The target was an archaeal HNH endonuclease.

Target sequence: MHKYKVPRQEEKCVICDRLRESESLYCKYHRLAYERLKSGYNEWRKRKKNITWSKYLDVVYNNKYTGKWIKEVIEGIRRGKHEGKT

Starting nanobody, numbered sequentially along its chain: EVQLVESGGGLVQPGGSLRLSCAASGRTSSRYDMGWFRQAPGKGRELVASIDSTGGFPYYPDSVEGRFTISRDNAKRMVYLQMNSLRAEDTAVYYCAAGLELFYEKYAKYWGQGTQVTVSS

Folding the sequences together gives this model.
Amino acid sequence: MHKYKVPRQEEKCVICDRLRESESLYCKYHRLAYERLKSGYNEWRKRKKNITWSKYLDVVYNNKYTGKWIKEVIEGIRRGKHEGKT
Amino acid sequence: EVQLVESGGGLVQPGGSLRLSCAASGRTSSRYDMGWFRQAPGKGRELVASIDSTGGFPYYPDSVEGRFTISRDNAKRMVYLQMNSLRAEDTAVYYCAAGLELFYEKYAKYWGQGTQVTVSS
Repeated sequence: MHKYKVPRQEEKCVICDRLRESESLYCKYHRLAYERLKSGYNEWRKRKKNITWSKYLDVVYNNKYTGKWIKEVIEGIRRGKHEGKT
Repeated sequence: EVQLVESGGGLVQPGGSLRLSCAASGRTSSRYDMGWFRQAPGKGRELVASIDSTGGFPYYPDSVEGRFTISRDNAKRMVYLQMNSLRAEDTAVYYCAAGLELFYEKYAKYWGQGTQVTVSS
């Protein structure tokens, strides 16, 4: 736990209050979840399914066994789409 | 310093194809995603393809999935967007971008000046 100061907004994970890892928008935990999410999508595509990223995210998000870190990453991706305008 | 220069835009008939290229000069961070955004007249800029630094994770929104393909050649420092089955709604200025995460446009750090794609009969 950091004891020096409250992180500024640009130093924090885009999802939570933890500090970002170097060269990442995520803290340690959400970065690992994001990597697992991407890896899972690539494995699904190898089976030649016509699955889009958006549909994959819906399937994973609605799975009751999906962990909270992965669900939080999916929520952040969805918020980013709404905030992606100029 | 990174500079991104797009090329390959133009006028094409509906159903046609174009291939956009983006040349990166300078050193892009080893962790930067590369991608393509587009902006139609009177609309906001939207992500249409991104690819991670390894080239292993291409991403597309539903509107272009199956029609557009992003790729990168790290040895030549090039990023490509193959656009097939073009429609009038694909008419826009296309921008190459680089950043740590391109799902959030505000975190795209470098932008090209854009290349016009016009799909018209």

All structures and binding effects described here were computed rather than measured.

## Variant 1: Phe57Gln

The starting nanobody served as the first reference, the design to beat. Phe57Gln replaced a CDR2 ring that lay against target Lys38, Tyr41 and Trp53. The swap was predicted to be damaging and was dropped. No reliable binding pose emerged, perhaps because a flexible amide covered this partly aromatic patch poorly.

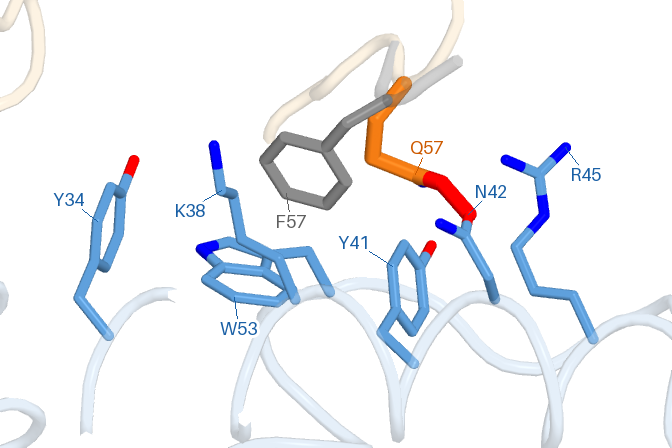
Phe57Gln, with the old side chain gray, the new one orange and target residues, including Lys38, Tyr41 and Trp53, blue. The close-ups each come from a single predicted structure, whose polar contacts are dashed; the discussion ignores those that don't recur across predictions.

## Variant 2: Tyr107Phe

Tyr107Phe removed the hydroxyl from a CDR3 residue that rested on target Val14 and Leu25. Predicted affinity decreased, so tyrosine stayed. The complex could not be modelled with confidence, and the tyrosine's nonpolar contacts did not explain why its hydroxyl should matter.

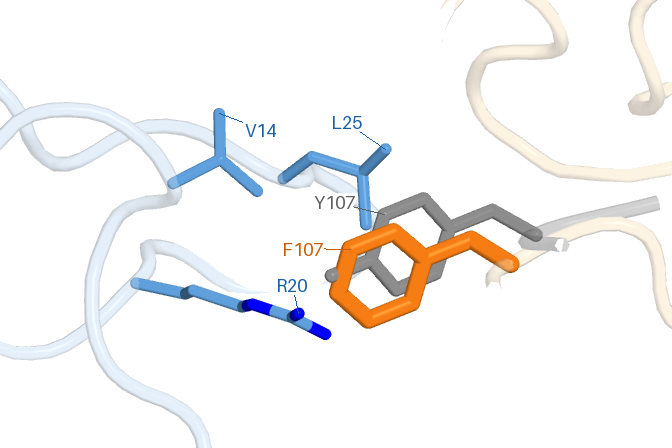
Tyr107Phe beside target Val14, Arg20 and Leu25.

## Variant 3: Phe57Trp

Phe57Trp enlarged the binder ring that met target Lys38, Tyr41 and Trp53. By the model, this variant was less likely to bind, and it was set aside. Its pose was uncertain. Taken with the glutamine result, this suggested that the site favored a ring of phenylalanine's size and shape.

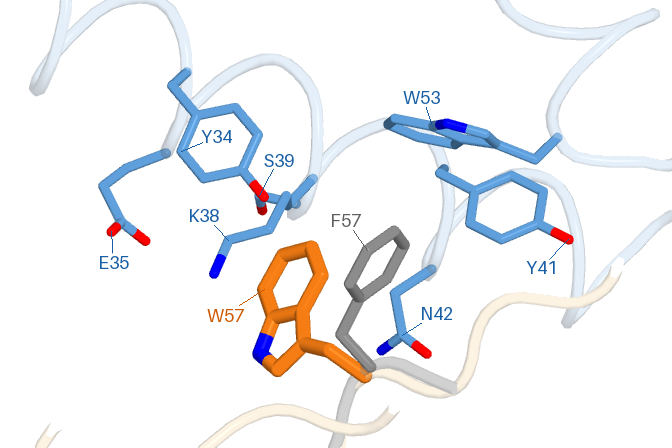
Phe57Trp among target Lys38, Tyr41, Asn42 and Trp53.

## Variant 4: Tyr59Gly and Phe103His

Tyr59Gly removed a CDR2 side chain that touched target Trp53, while Phe103His altered a CDR3 ring that contacted target Tyr34, Trp53 and Ile77. The pair was predicted to be harmful and was not kept. No dependable pose was found. Reduced packing around Trp53 was a plausible cause, though neither swap could be blamed individually.

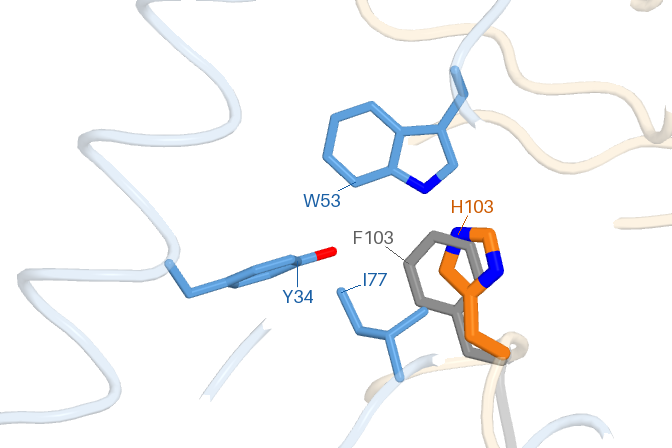
Phe103His near target Tyr34, Trp53 and Ile77.

## Variant 5: Tyr107Trp

Tyr107Trp put a larger ring where the binder's tyrosine covered target Val14 and Leu25. It was predicted to be tolerated, with no clear gain, so the reference stood. Tryptophan kept both contacts and reached target Arg20, while binder Tyr104 picked up target Leu25. There appeared to be room for the added bulk but little reward.

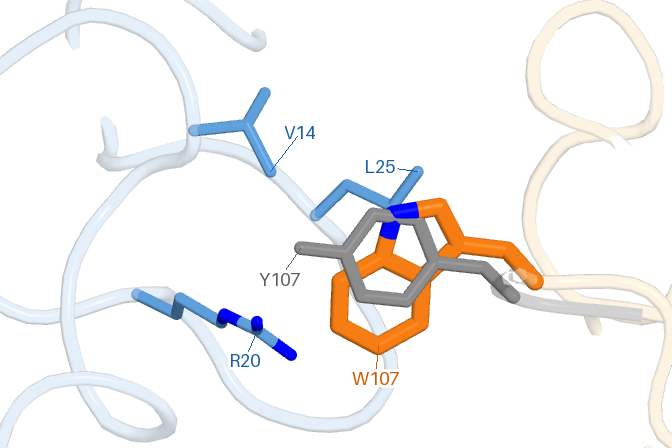
Tyr107Trp with target Val14, Arg20 and Leu25.

## Variant 6: Gly56Leu

Gly56Leu added a side chain to a CDR2 residue whose backbone hydrogen-bonded to target Asn42. Predicted affinity fell, and glycine was retained. The model could not place this variant reliably. Leucine may have crowded the target helix or disfavored a loop shape that glycine adopts easily.

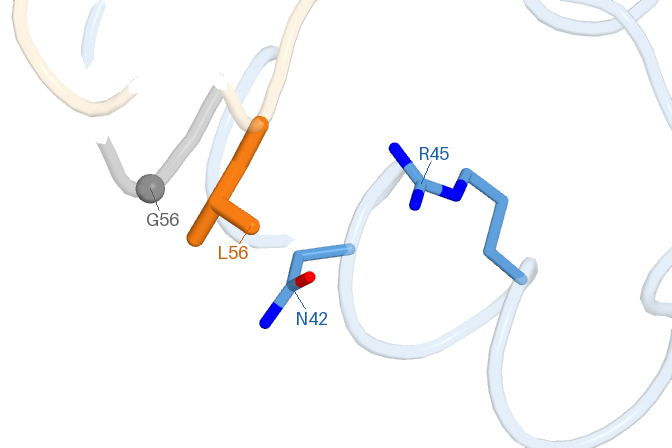
Gly56Leu next to target Asn42 and Arg45.

## Variant 7: Ser29Ile and Glu101Arg

Ser29Ile replaced a CDR1 serine hydrogen-bonded to target Glu23. Glu101Arg reversed the charge of a CDR3 residue that touched target Leu25 and hydrogen-bonded to Tyr34. Together they were predicted to be damaging, and both were discarded. The pose was unresolved. Either hydrogen bond might have been lost, since isoleucine has no polar group and arginine's side chain cannot replace glutamate as an acceptor.

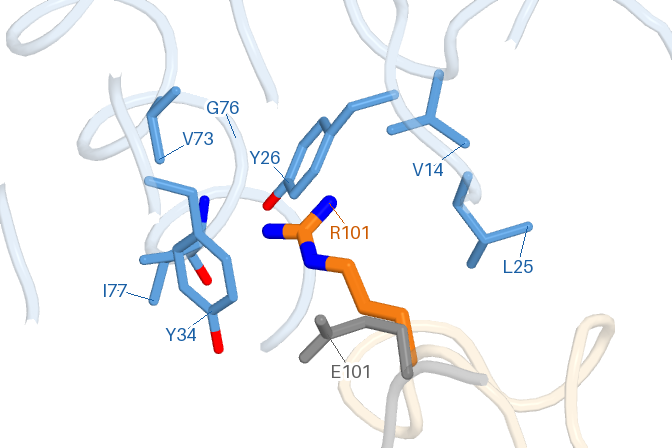
Glu101Arg near target Leu25, Tyr26 and Tyr34.

## Variant 8: Tyr104Lys

Tyr104Lys changed a CDR3 ring that lay over target Val14, Gly76 and Gly80 and hydrogen-bonded to the Gly76 backbone. The model rated the variant less likely to bind, leaving the reference in place. No convincing complex resulted. A charged amine may have been costly to bury against valine and the glycine-lined face of a helix.

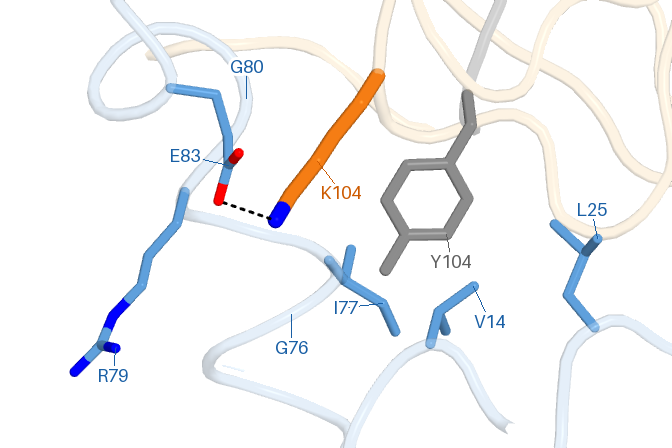
Tyr104Lys beside target Val14, Gly76 and Gly80.

## Variant 9: Leu100Phe

Leu100Phe introduced a ring where a CDR3 leucine leaned on target Glu23 and Leu25. Predicted affinity increased greatly, and this variant became the reference.

Phe100 lay against target Glu23 and Ser24, and the binder shifted. Its Glu101 gave up packing with target Leu25 but gained contact with Ser24 and hydrogen bonds to Ser24 and the Leu25 backbone. The hydrogen bonds from binder Gly56 to target Asn42 and from binder Asp62 to target Thr52 were lost. The flat ring probably seated CDR3 better along this target loop, outweighing those losses.

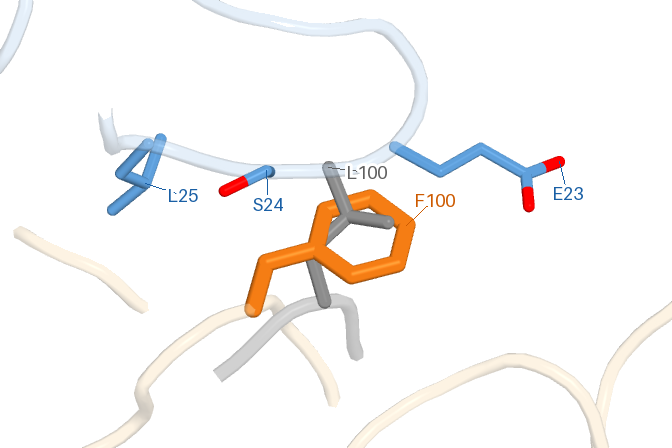
Leu100Phe against target Glu23, Ser24 and Leu25.

## Variant 10: Phe103Ser and Tyr104Asn

Phe103Ser and Tyr104Asn made two neighboring binder residues small and polar. In the new reference, Phe103 touched target Tyr34 and Ile77, while Tyr104 met target Gly76 and Gly84 and hydrogen-bonded to the Gly76 backbone. The combination was predicted to be severely harmful and was rejected. It gave no trustworthy pose, possibly because losing both rings at once removed too much buried surface.

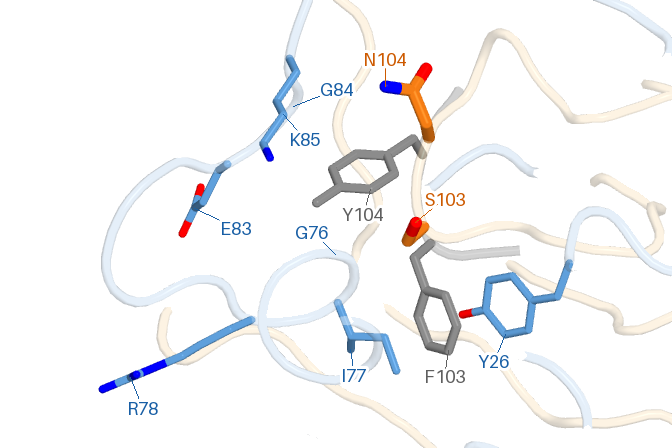
Tyr104Asn and Phe103Ser, overlaid on the reference pose, near target Tyr26, Gly76, Ile77 and Gly84.

## Variant 11: Phe100Val

Phe100Val exchanged the binder ring on target Glu23 and Ser24 for a short, branched side chain. Predicted affinity decreased sharply, so phenylalanine stayed. Valine still touched both residues, as well as target Leu25. Binder Tyr59 and Glu101 gained contacts with target Lys81 and Leu25, respectively, but binder Asp52 lost its salt bridge to target Lys38. Like leucine, valine probably lacked the broad face that suited this loop.

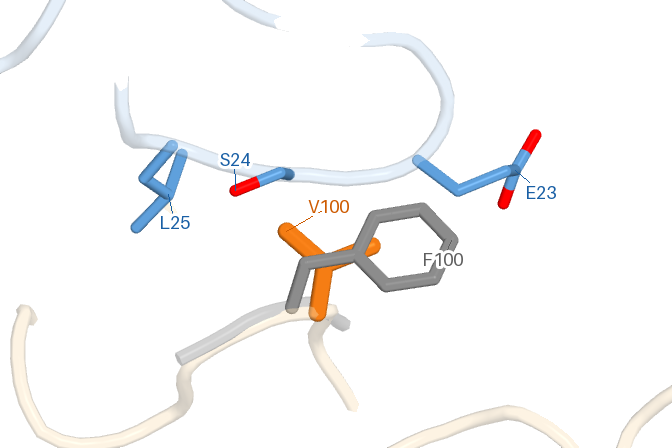
Phe100Val with target Glu23, Ser24 and Leu25.

## Variant 12: Tyr59Val and Phe103Asp

Tyr59Val shortened a binder residue that by now contacted target Trp53, Ser54, Leu57 and Ile77. Phe103Asp put a carboxylate in place of the ring on target Tyr34 and Ile77. The pair was predicted to be advantageous, and both swaps entered the reference.

The pose shifted again. Val59 touched only target Trp53, while Asp103 hydrogen-bonded to Trp53 and stayed against Ile77. Binder Asp62 regained its hydrogen bond to target Thr52 and formed a salt bridge with Lys55, and binder Glu101 again met target Leu25. The new polar pairings may have more than repaid the lost packing, although neither swap was tested alone.

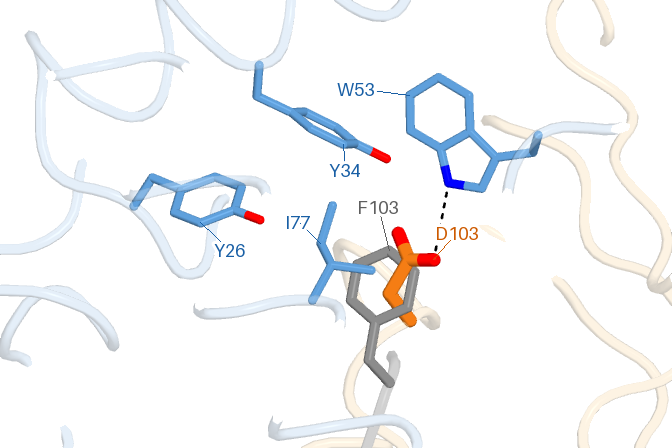
Phe103Asp among target Tyr26, Tyr34, Trp53 and Ile77.

## Variant 13: Tyr104Val

Tyr104Val trimmed a binder ring that now spanned target Val14, Leu25, Tyr26, Gly76, Ile77 and Gly80, with hydrogen bonds to Tyr26 and the Ile77 backbone. The swap was predicted to be harmless but no clear improvement, and was not adopted. Valine touched only target Leu25, while binder Asp103 gained packing and a hydrogen bond with target Tyr34. That gain may have compensated, and valine, unlike lysine, brought no charge to bury.

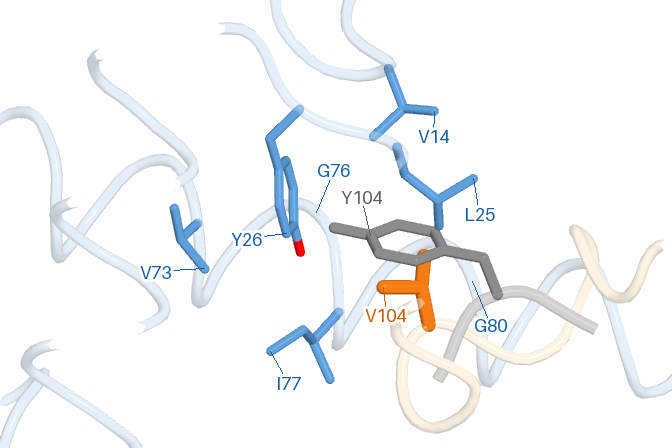
Tyr104Val near target Val14, Leu25, Tyr26 and Ile77.

## Variant 14: Pro58Met

Pro58Met replaced a CDR2 proline that rested against target Arg45. By the model, the variant was more likely to bind, and it became the reference. Methionine only grazed target Tyr41, while binder Asp103 gained a hydrogen bond to target Tyr34. Methionine's own contacts explained little, but freeing the backbone from proline's constraint may have let the interface settle.

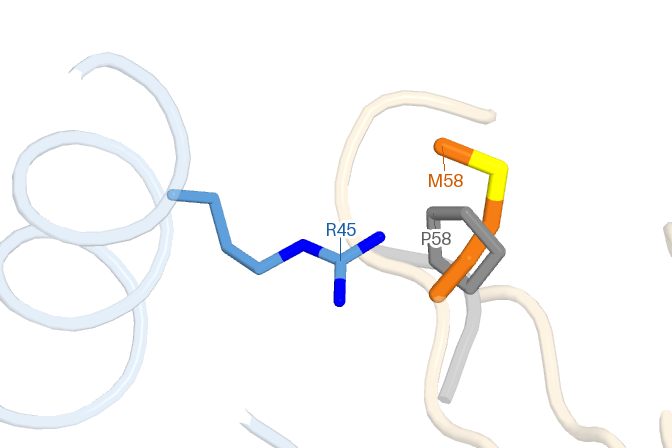
Pro58Met beside target Arg45.

## Variant 15: Glu101Asp

Glu101Asp shortened a binder acid that contacted target Ser24, Leu25, Tyr26 and Tyr34 and hydrogen-bonded to Ser24 and the Leu25 backbone. Predicted affinity was essentially unchanged, and glutamate remained. Aspartate hydrogen-bonded to target Tyr26 and Tyr34 instead, lying against the latter. Binder Asp103 lost its bond to Tyr34, and binder Tyr104 left Tyr26 and bonded to the target's Gly76 backbone. One hydrogen-bond network apparently substituted for another.

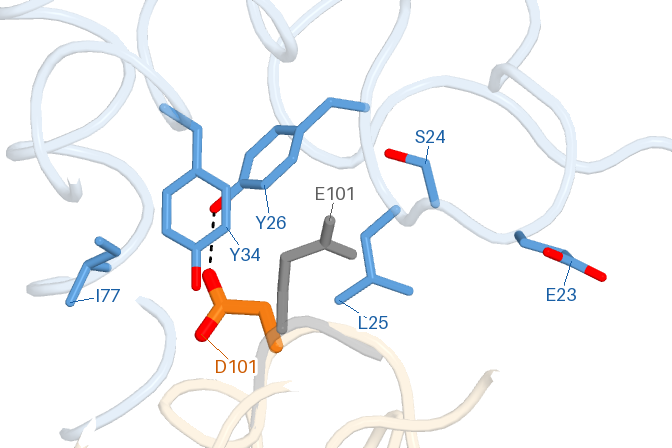
Glu101Asp with target Ser24, Leu25, Tyr26 and Tyr34.

## Variant 16: Phe100Lys

Phe100Lys placed a positive charge where the binder's ring met target Glu23 and Ser24. This was predicted to be damaging, and the reference held. Lysine touched the same residues without forming a salt bridge to Glu23. Its flexible chain presumably packed less effectively than a rigid ring.

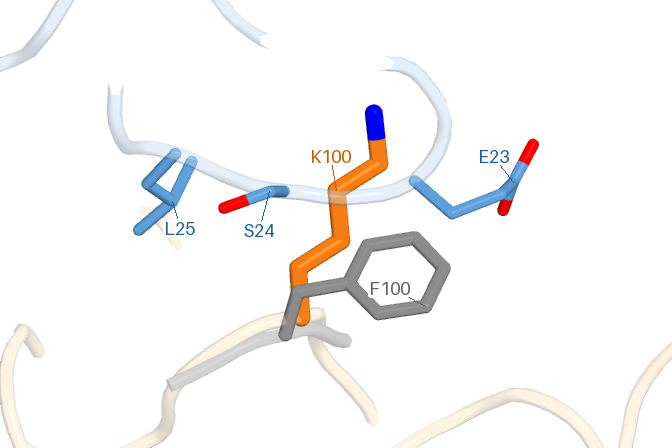
Phe100Lys alongside target Glu23, Ser24 and Leu25.

## Variant 17: Asp52Tyr and Glu101Thr

Asp52Tyr removed the CDR2 acid paired with target Lys38. Glu101Thr removed the CDR3 acid that bonded to target Ser24 and the Leu25 backbone and touched Tyr26 and Tyr34. The model found this variant far less likely to bind, and neither swap was kept. No pose could be assigned with confidence. The loss of two polar anchors was a likely cause, with the share of each unknown.

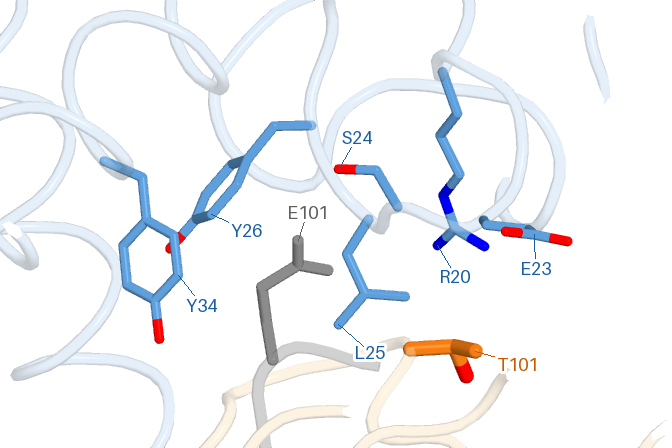
Glu101Thr, superimposed on the reference pose, near target Ser24, Leu25, Tyr26 and Tyr34.

## Variant 18: Arg31Lys and Phe100Arg

Arg31Lys changed a binder CDR1 residue that lay against target Glu23 and formed a salt bridge with it. Phe100Arg replaced the ring on target Glu23 and Ser24. Predicted affinity decreased, and the pair was dropped. Both new residues touched Glu23 and formed salt bridges with it, but position 100 no longer reached Ser24. An added charge pair seemed not to make up for the ring, though Arg31Lys could also have contributed.

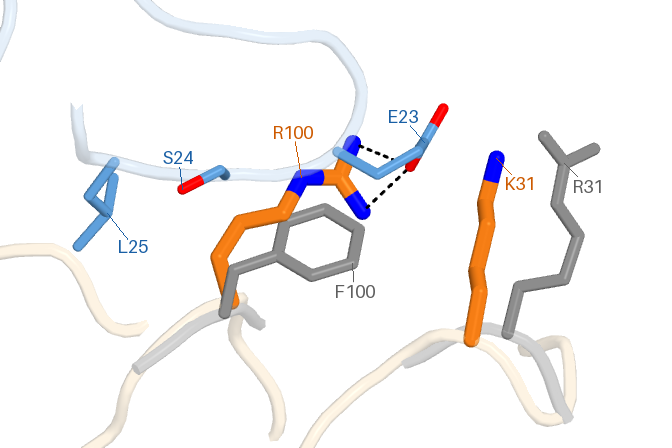
Phe100Arg and Arg31Lys around target Glu23, Ser24 and Leu25.

## Variant 19: Glu101Ile

Glu101Ile put a hydrocarbon in place of the binder carboxylate that bonded to target Ser24 and the Leu25 backbone and touched Tyr26 and Tyr34. The swap was predicted to be harmful and was not carried forward. Isoleucine contacted target Leu25 and Tyr26 but made no hydrogen bonds, which suggested that packing alone was insufficient here.

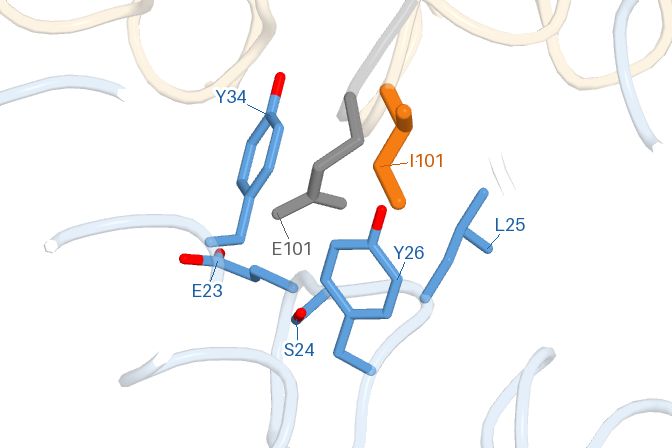
Glu101Ile beside target Ser24, Leu25, Tyr26 and Tyr34.

## The final design

Variant 14 was the best overall, carrying Pro58Met, Tyr59Val, Leu100Phe and Phe103Asp. Its interface was modelled with confidence, and it was predicted to be far more likely to bind than the starting nanobody.

Final sequence: EVQLVESGGGLVQPGGSLRLSCAASGRTSSRYDMGWFRQAPGKGRELVASIDSTGGFMVYPDSVEGRFTISRDNAKRMVYLQMNSLRAEDTAVYYCAAGFELDYEKYAKYWGQGTQVTVSS

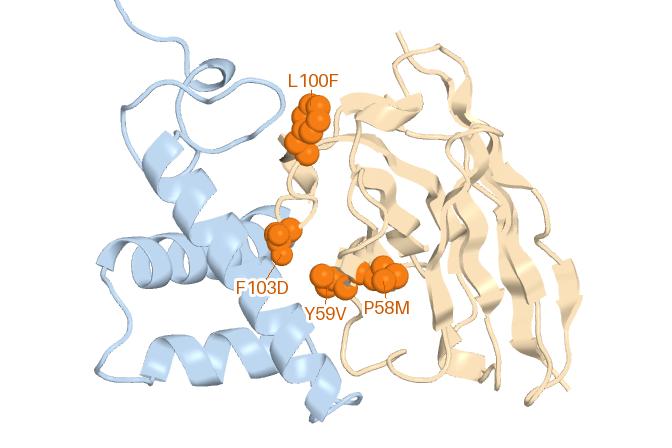
The final complex, with the target pale blue, the binder pale orange and side chains that differ from the start as orange spheres.

## What the predictions favored

Along the target loop from Glu23 to Tyr26, the predictions favored phenylalanine at binder position 100 and an acid at 101. Phenylalanine gave the largest gain, and designs with aliphatic or basic residues there all did less well. Either glutamate or aspartate served at 101, whereas every variant lacking that carboxylate lost ground.

Around target Trp53, the preferred binder residues were Phe57, over both glutamine and tryptophan, and Val59 together with Asp103. Glycine was preferred to leucine at 56, and methionine to proline at 58. Near target Val14 and Leu25, binder position 107 accepted tyrosine or tryptophan but not phenylalanine, and 104 accepted tyrosine or, in a later reference, valine.

The final model also paired binder Arg31, Asp52, Asp62, Glu65 and Lys106 with target Glu23, Lys38, Lys55, Arg45 and Glu83, respectively, although none of these salt bridges was tested in isolation. The predictions argued against lysine at binder position 104, Gly59 with His103, Ser103 with Asn104, and removing the acids at 52 and 101 together.